The target was Pentapeptide repeats (8 copies), from Posidoniimonas.

Target sequence: MPTCGATQSFNELAPGSLADLTGGEDYSAARFEDDAWGAAPLKQASLEECLLARCDLTAKRLEGVELHECRLDACNLANGRWVKTRVSKSDLVKCRATGLQLIDANLSEVRFTGCKLNLAAVLGAKLRSCVFDKCDLREADFQQVVLTNVTFRGCDLRGARFAGCQQTGLDLRGTHLAGALLEPPMLKKATVDASQLVDLAPLFGLTVRPAE

Starting binder sequence: NSEEILKYMLELFDKIFIDSKKLSEEEKEKYIQEIAEAFAKLSGKDQAIFMYQIEKRMEKKGLLDSKEYFAFMRKLADYNVYREEQRYEAEEKQ

Predicted complex (target, then binder):
Amino acid sequence: MPTCGATQSFNELAPGSLADLTGGEDYSAARFEDDAWGAAPLKQASLEECLLARCDLTAKRLEGVELHECRLDACNLANGRWVKTRVSKSDLVKCRATGLQLIDANLSEVRFTGCKLNLAAVLGAKLRSCVFDKCDLREADFQQVVLTNVTFRGCDLRGARFAGCQQTGLDLRGTHLAGALLEPPMLKKATVDASQLVDLAPLFGLTVRPAE
Amino acid sequence: NSEEILKYMLELFDKIFIDSKKLSEEEKEKYIQEIAEAFAKLSGKDQAIFMYQIEKRMEKKGLLDSKEYFAFMRKLADYNVYREEQRYEAEEKQ
Repeated sequence: MPTCGATQSFNELAPGSLADLTGGEDYSAARFEDDAWGAAPLKQASLEECLLARCDLTAKRLEGVELHECRLDACNLANGRWVKTRVSKSDLVKCRATGLQLIDANLSEVRFTGCKLNLAAVLGAKLRSCVFDKCDLREADFQQVVLTNVTFRGCDLRGARFAGCQQTGLDLRGTHLAGALLEPPMLKKATVDASQLVDLAPLFGLTVRPAE
Repeated sequence: NSEEILKYMLELFDKIFIDSKKLSEEEKEKYIQEIAEAFAKLSGKDQAIFMYQIEKRMEKKGLLDSKEYFAFMRKLADYNVYREEQRYEAEEKQ
């Protein structure tokens, strides 16, 4: 059962060009392949049931853009700046999102699979029912984020920072947490596995040594 | 400290894009490289702060979509990716 974005076959979506996207407009059921987005910021556009495959969105500024039931597959999102972007029921797969900035964004039912999100900055955002699966989130910075039913699965969170965050239903099982900066209230009622407690011990002033 | 690093990066940015003083292409490339190296060492939060500050400067000048600014932004992104690839390679060699 499809849970996001481009559930249609590749051949059923109308081909499009990213150069044709303009602010204030709505686009639906389109596919963009092996394309690059130009320098101009995109403002207040809405994409629904669209596929972006192997597209270059490096350093692209999105402002007030909505993505609904979309799929981004193997796109370059490095240092993109997504301000007040709403993403819902969408899938990002194998994207290179190093340094991606999600500022005041609203993400609902979004899955990130196999994405490089190292150094990403997620600031003032709301994430609801999102899944990060097998993602590189090393040194990612989550500031003032509300996380509701968010799961990190098979992710690398070493050196990631969560400051001023609120959470309900956070699941961290199976992630690398060494050096992650998490405030103790953030961990209340979060789910971790036993092996991760060693990585979390320093946050509580504990030194872990073998019993010998 | 990060505040001092950000201030210096903004000073260099201003020399390239805001101040009307003429710089040789060699001087511009030197400053751009210094900014890119410093940028890649910043946390994600501080990278976002820097980006916000330079966007405001370029917006004030009406140059937010200029080709020169976009090329600069892309270089910062490419260097972030390069730094990460170097870190990954170093981890594999341990």

Every structure and binding effect described here was computed, not measured.

The first mutant combined F39→W in binder helix 2 with E55→D in helix 3, and predicted binding was weaker. F39 had rested against target N79, which tryptophan only grazed. The shorter aspartate kept the salt bridges to target R61 and R81 but no longer packed against R81, and binder N80 lost its hydrogen bond to target N79. Either replacement could have been responsible, and the starting sequence remained the working design.

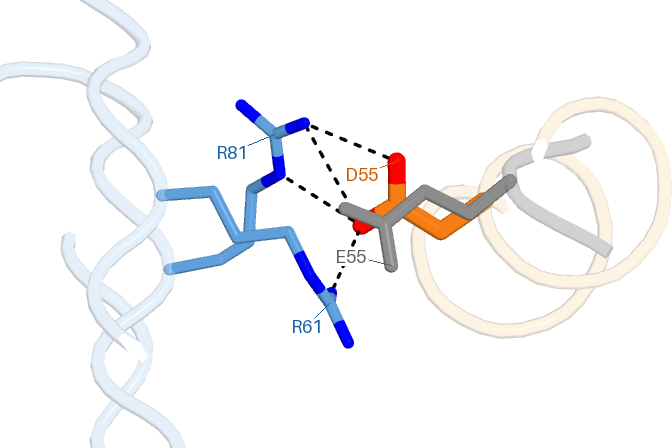
Binder E55→D, with the old side chain in gray, the new one in orange, and target R61 and R81 in blue. Throughout, dashed lines are the polar contacts of just the one model drawn; the description keeps to bonds found in a majority of the models.

With V81→Y in helix 4, the modelled interface deteriorated sharply. Valine had lain against target R96, whereas the mutant could not be placed reliably on the target. An aromatic ring may have been too bulky here.

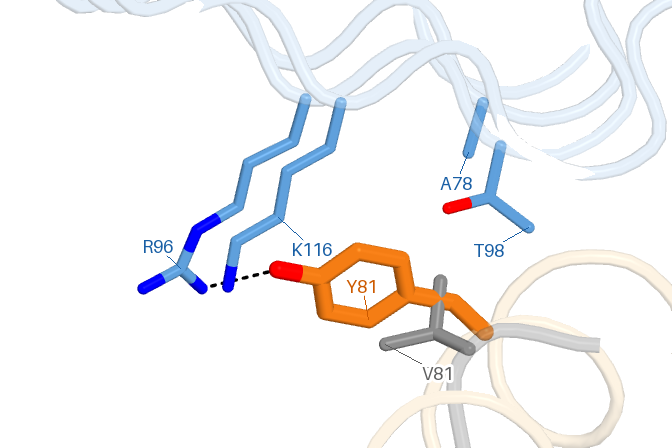
Binder V81→Y beside target A78, R96, T98 and K116.

R74→F, also in helix 4, was computed to be highly unfavorable. Arginine had paired with target D56 and leaned on T58. No dependable binding geometry emerged for the mutant, suggesting that this polar, acidic patch was poorly suited to a hydrophobic ring.

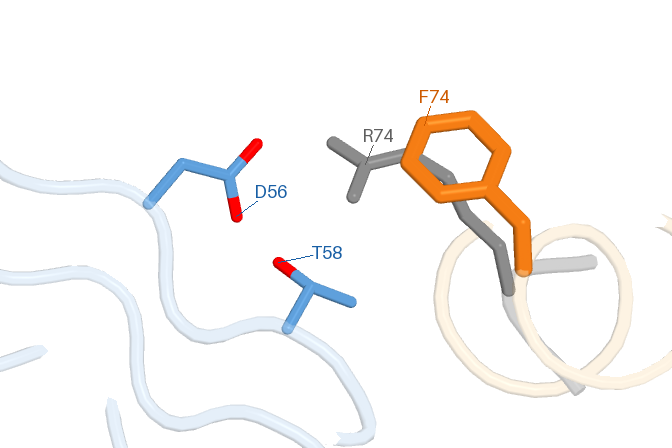
Binder R74→F with target D56 and T58.

The predicted effect of A77→S in helix 4 was negative. Alanine had nestled against target A78 and N79. Serine added a hydrogen bond to N79 but gave up A78, and binder F39 lost its packing against N79. The new polar contact apparently did not repay the loss of fit.

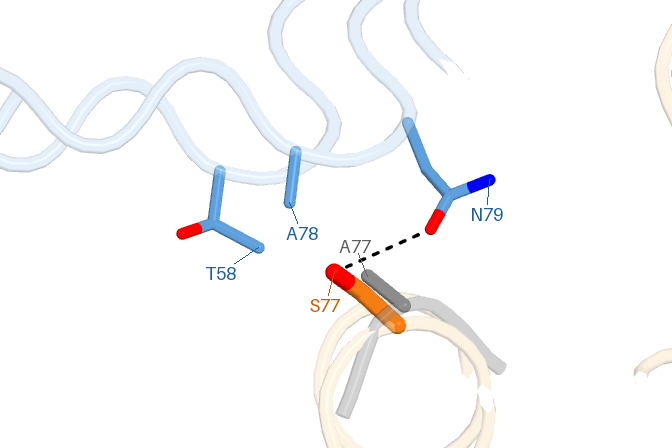
Binder A77→S near target T58, A78 and N79.

The charge reversal R87→E in helix 4 weakened predicted binding. Arginine had packed against the like-charged target R138 while forming a salt bridge with E139. Glutamate held on to neither. Binder R83 and E84 gained contacts, but F39, K45 and L64 lost packing, so removing a possible repulsion seemed to cost more than it saved.

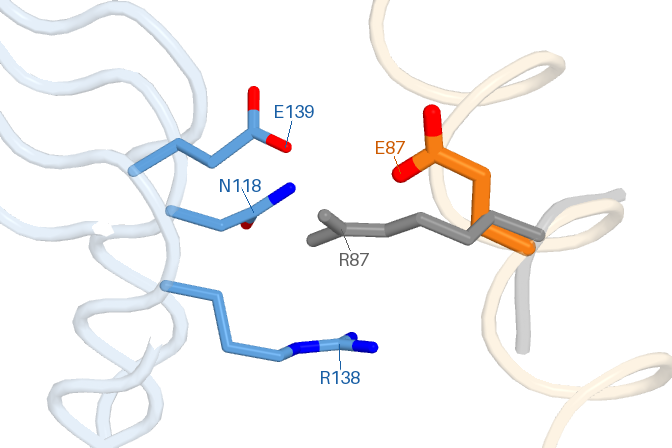
Binder R87→E alongside target N118, R138 and E139.

F70→S in helix 4 improved the modelled interface. Serine touched target A39 as phenylalanine had, and binder Q47 gained a hydrogen bond to target N79. The ring appeared dispensable, although the local contacts did not explain the gain. This mutant became the working design.

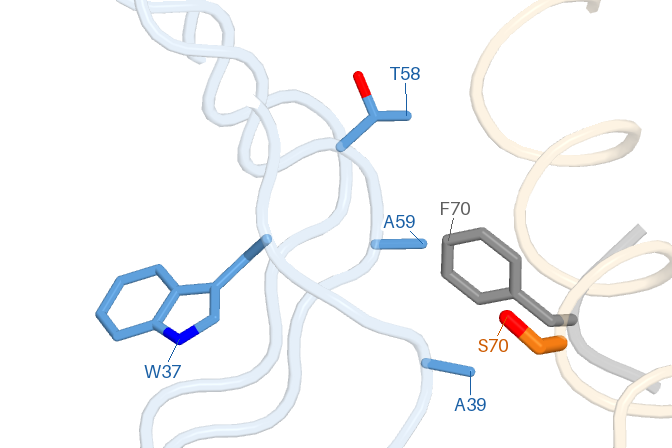
Binder F70→S among target W37, A39, T58 and A59.

G44→A in helix 3 was computed to be favorable. Glycine had only brushed target L119 and A121, while alanine settled against L119. Its methyl group probably filled a small hydrophobic gap and may also have steadied the helix. The replacement was kept, although the hydrogen bond from binder Q47 disappeared.

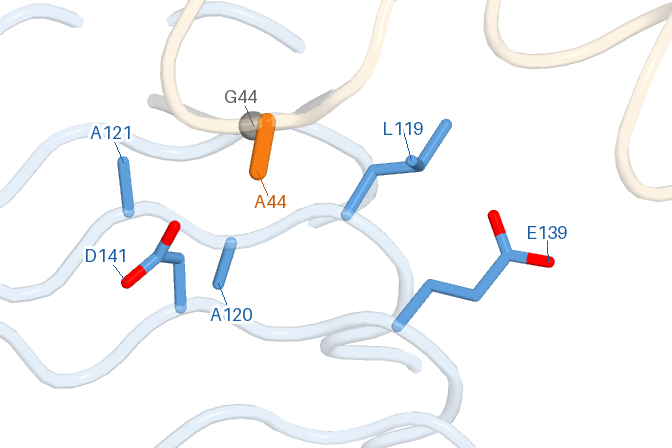
Binder G44→A facing target L119, A120, A121, E139 and D141.

K75→A in helix 4 left predicted binding essentially unchanged. Neither side chain made lasting contact with the target, consistent with a position outside the interface. The working design retained lysine.

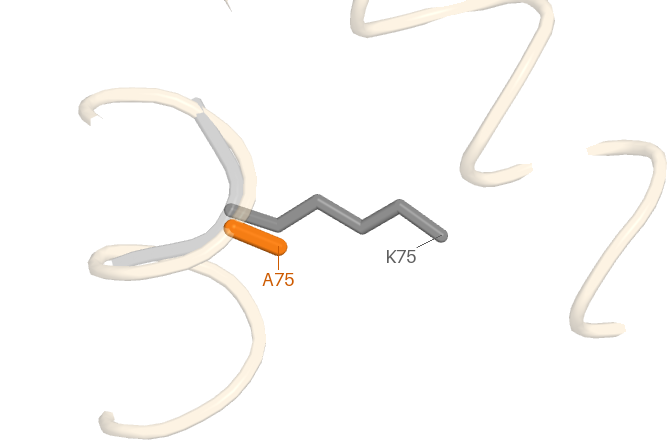
Binder K75→A, with no target residue near enough to be drawn.

The next mutant paired M73→L with V81→D in helix 4, and the predicted effect was negative. Leucine packed against target A59, which methionine had scarcely reached. Valine had contacted target R96 and T98; aspartate formed a salt bridge with the former and a hydrogen bond with the latter. Target R96 also gained binder D78 as a partner but lost E85. Crowding acids around one arginine may have been costly, though the two replacements were not separated. Neither was kept.

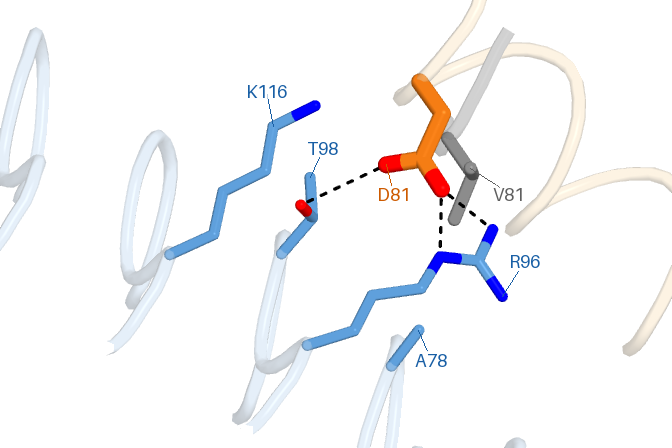
Binder V81→D with target A78, R96, T98 and K116.

When K45→F and M51→T were made together in helix 3, predicted binding was stronger. Lysine had by then only skimmed target D141 and Q143, whereas phenylalanine found a hydrophobic partner in L123. Threonine preserved methionine's packing against target R81 and Q101 and added a hydrogen bond to Q101. Elsewhere, binder E55 came to rest on target R61, and binder Y88 hydrogen-bonded to target N118. Both replacements were carried forward, their individual contributions unknown.

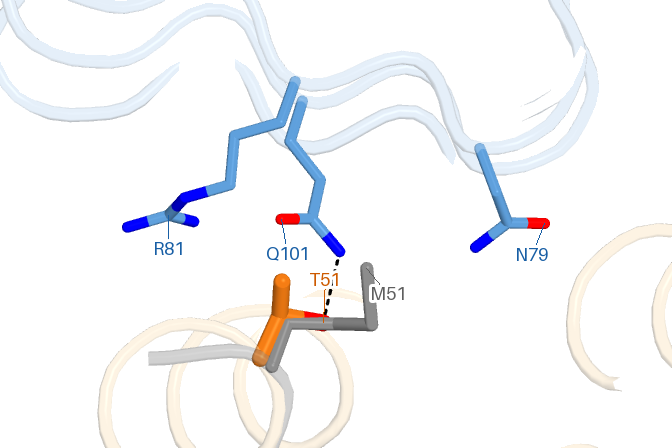
Binder M51→T next to target N79, R81 and Q101.

E84→N in helix 4 had a positive predicted effect. Both side chains lay against target L119, so the gain probably arose nearby. Binder Y88 exchanged its hydrogen bond to target N118 for bonds to E139 and the backbone of R138, and binder E92 formed a salt bridge with that arginine. N84 joined the working design.

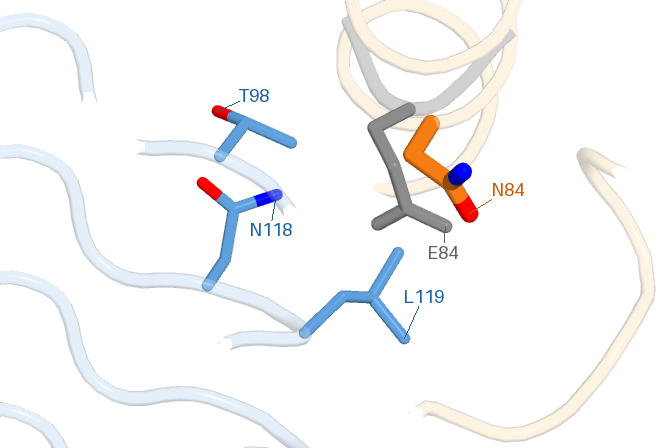
Binder E84→N near target T98, N118 and L119.

After A77→R in helix 4, the modelled interface deteriorated severely. Alanine had fitted against target A78 and N79, but the mutant had no trustworthy placement. Together with the serine result, this suggested a tight site suited to a small nonpolar side chain.

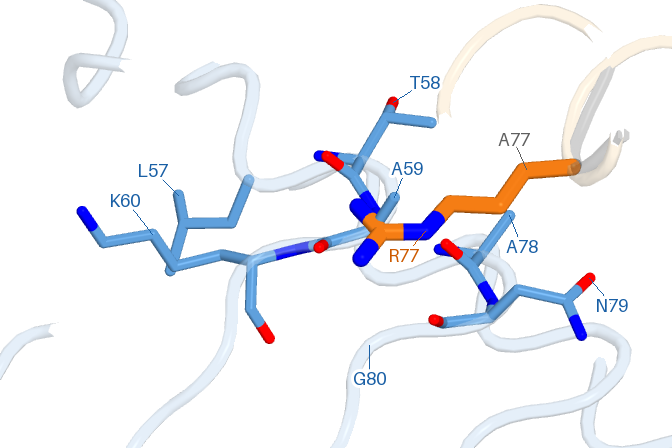
Binder A77→R laid onto the working design's pose, with nearby target residues including T58, A78 and N79.

A44→V in helix 3 made predicted binding much weaker. Valine retained alanine's contacts with target L119 and A121 and also reached D141, yet binder F39, F45 and A48 lost their packing against target N79, L123 and Q101, respectively. The branched side chain may have wedged the surfaces apart: glycine seemed too small here and valine too large. Alanine stayed.

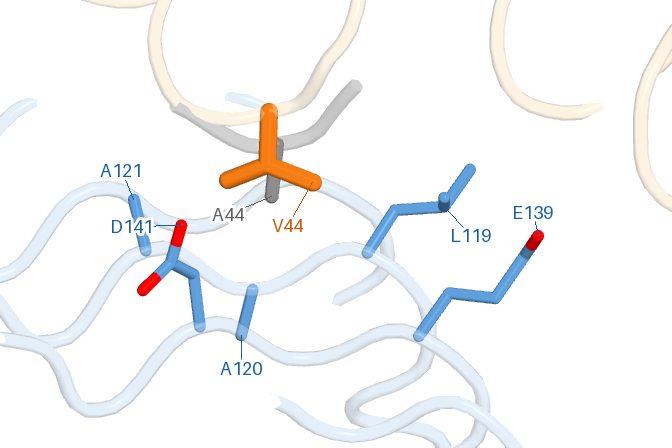
Binder A44→V facing target L119, A120, A121, E139 and D141.

The replacement E55→K in helix 3 was computed to be strongly unfavorable. Glutamate had formed salt bridges with target R61 and R81, and with lysine no convincing complex was found. A positive charge facing two arginines was probably repelled.

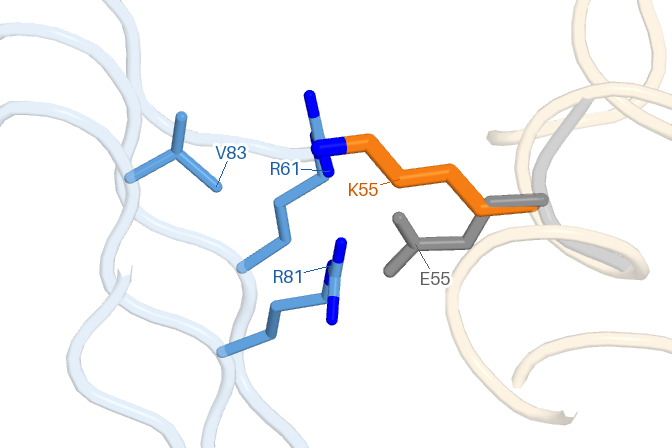
Binder E55→K superimposed on the working design's pose, with target R61, R81 and V83.

For Y52→F in helix 3, the predicted effect was roughly neutral. Both rings made only glancing contact with target R81, so the hydroxyl seemed to matter little. The working design kept tyrosine.

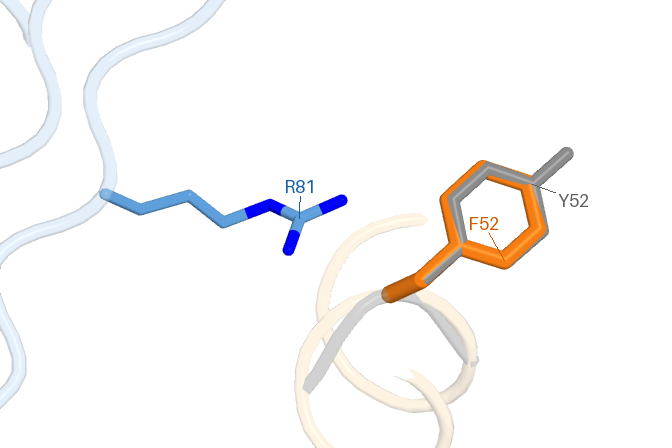
Binder Y52→F beside target R81.

Combining Q53→L in helix 3 with R74→K in helix 4 left predicted binding about the same. Binder position 53 had no persistent target contact before or after. Lysine maintained the packing against target T58 but lost the salt bridge to D56. That bridge thus appeared nonessential, and phenylalanine's earlier penalty may instead have reflected its shape or lack of charge. Neither replacement was adopted.

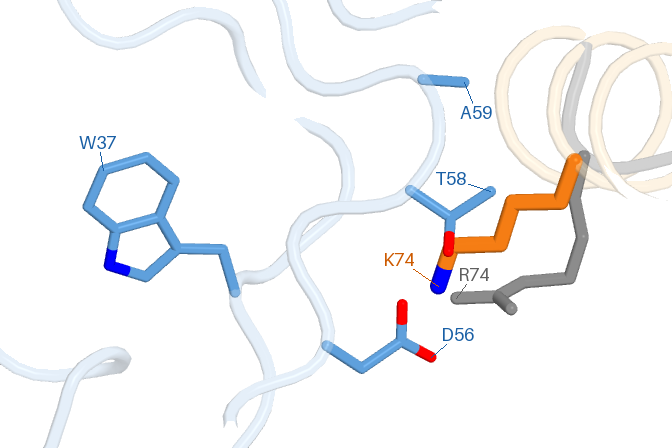
Binder R74→K among target W37, D56, T58 and A59.

The best design overall carried G44→A, K45→F, M51→T, F70→S and E84→N. Its predicted binding was far stronger than that of the starting binder, and its interface was modelled with confidence.

Final binder sequence: NSEEILKYMLELFDKIFIDSKKLSEEEKEKYIQEIAEAFAKLSAFDQAIFTYQIEKRMEKKGLLDSKEYSAFMRKLADYNVYRNEQRYEAEEKQ

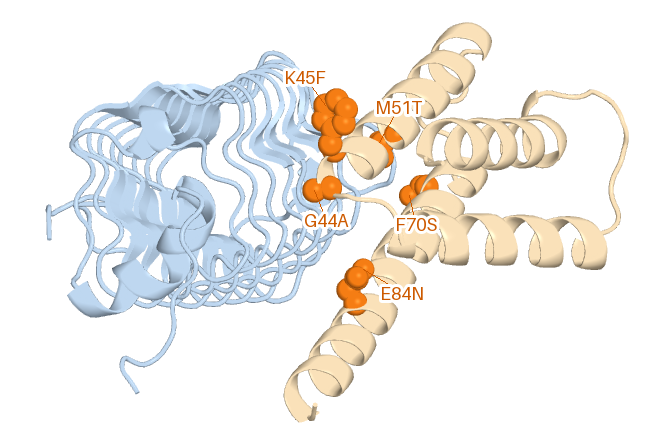
The whole final complex, with the target in pale blue, the binder in pale orange and the side chains that differ from the start as orange spheres.

Against this target, the predictions favored close packing by two helices, flanked by complementary charges. On binder helix 3, that meant alanine at 44 against target L119 and A121, alanine at 48 against target Q101, and glutamate at 55 facing target R61 and R81. Phenylalanine at 45 on target L123 and a hydrogen-bonding threonine at 51 on target Q101 were favored as a pair.

On helix 4, the predictions preferred a small serine at 70, a long basic side chain at 74, alanine at 77, a compact valine at 81, a neutral asparagine at 84, and arginine at 87 opposite target E139. In the final model, binder N80 and Y88 supplied hydrogen bonds, binder E85 paired with target R96 and K116, and binder E92 paired with target R138 and R158, although these binder positions were never varied.

The predictions argued most strongly against extra bulk at binder positions 44, 77 and 81, an aromatic ring at 74, and a positive charge at 55. They also gave reason to distrust a new local contact until its effect on the rest of the interface had been weighed.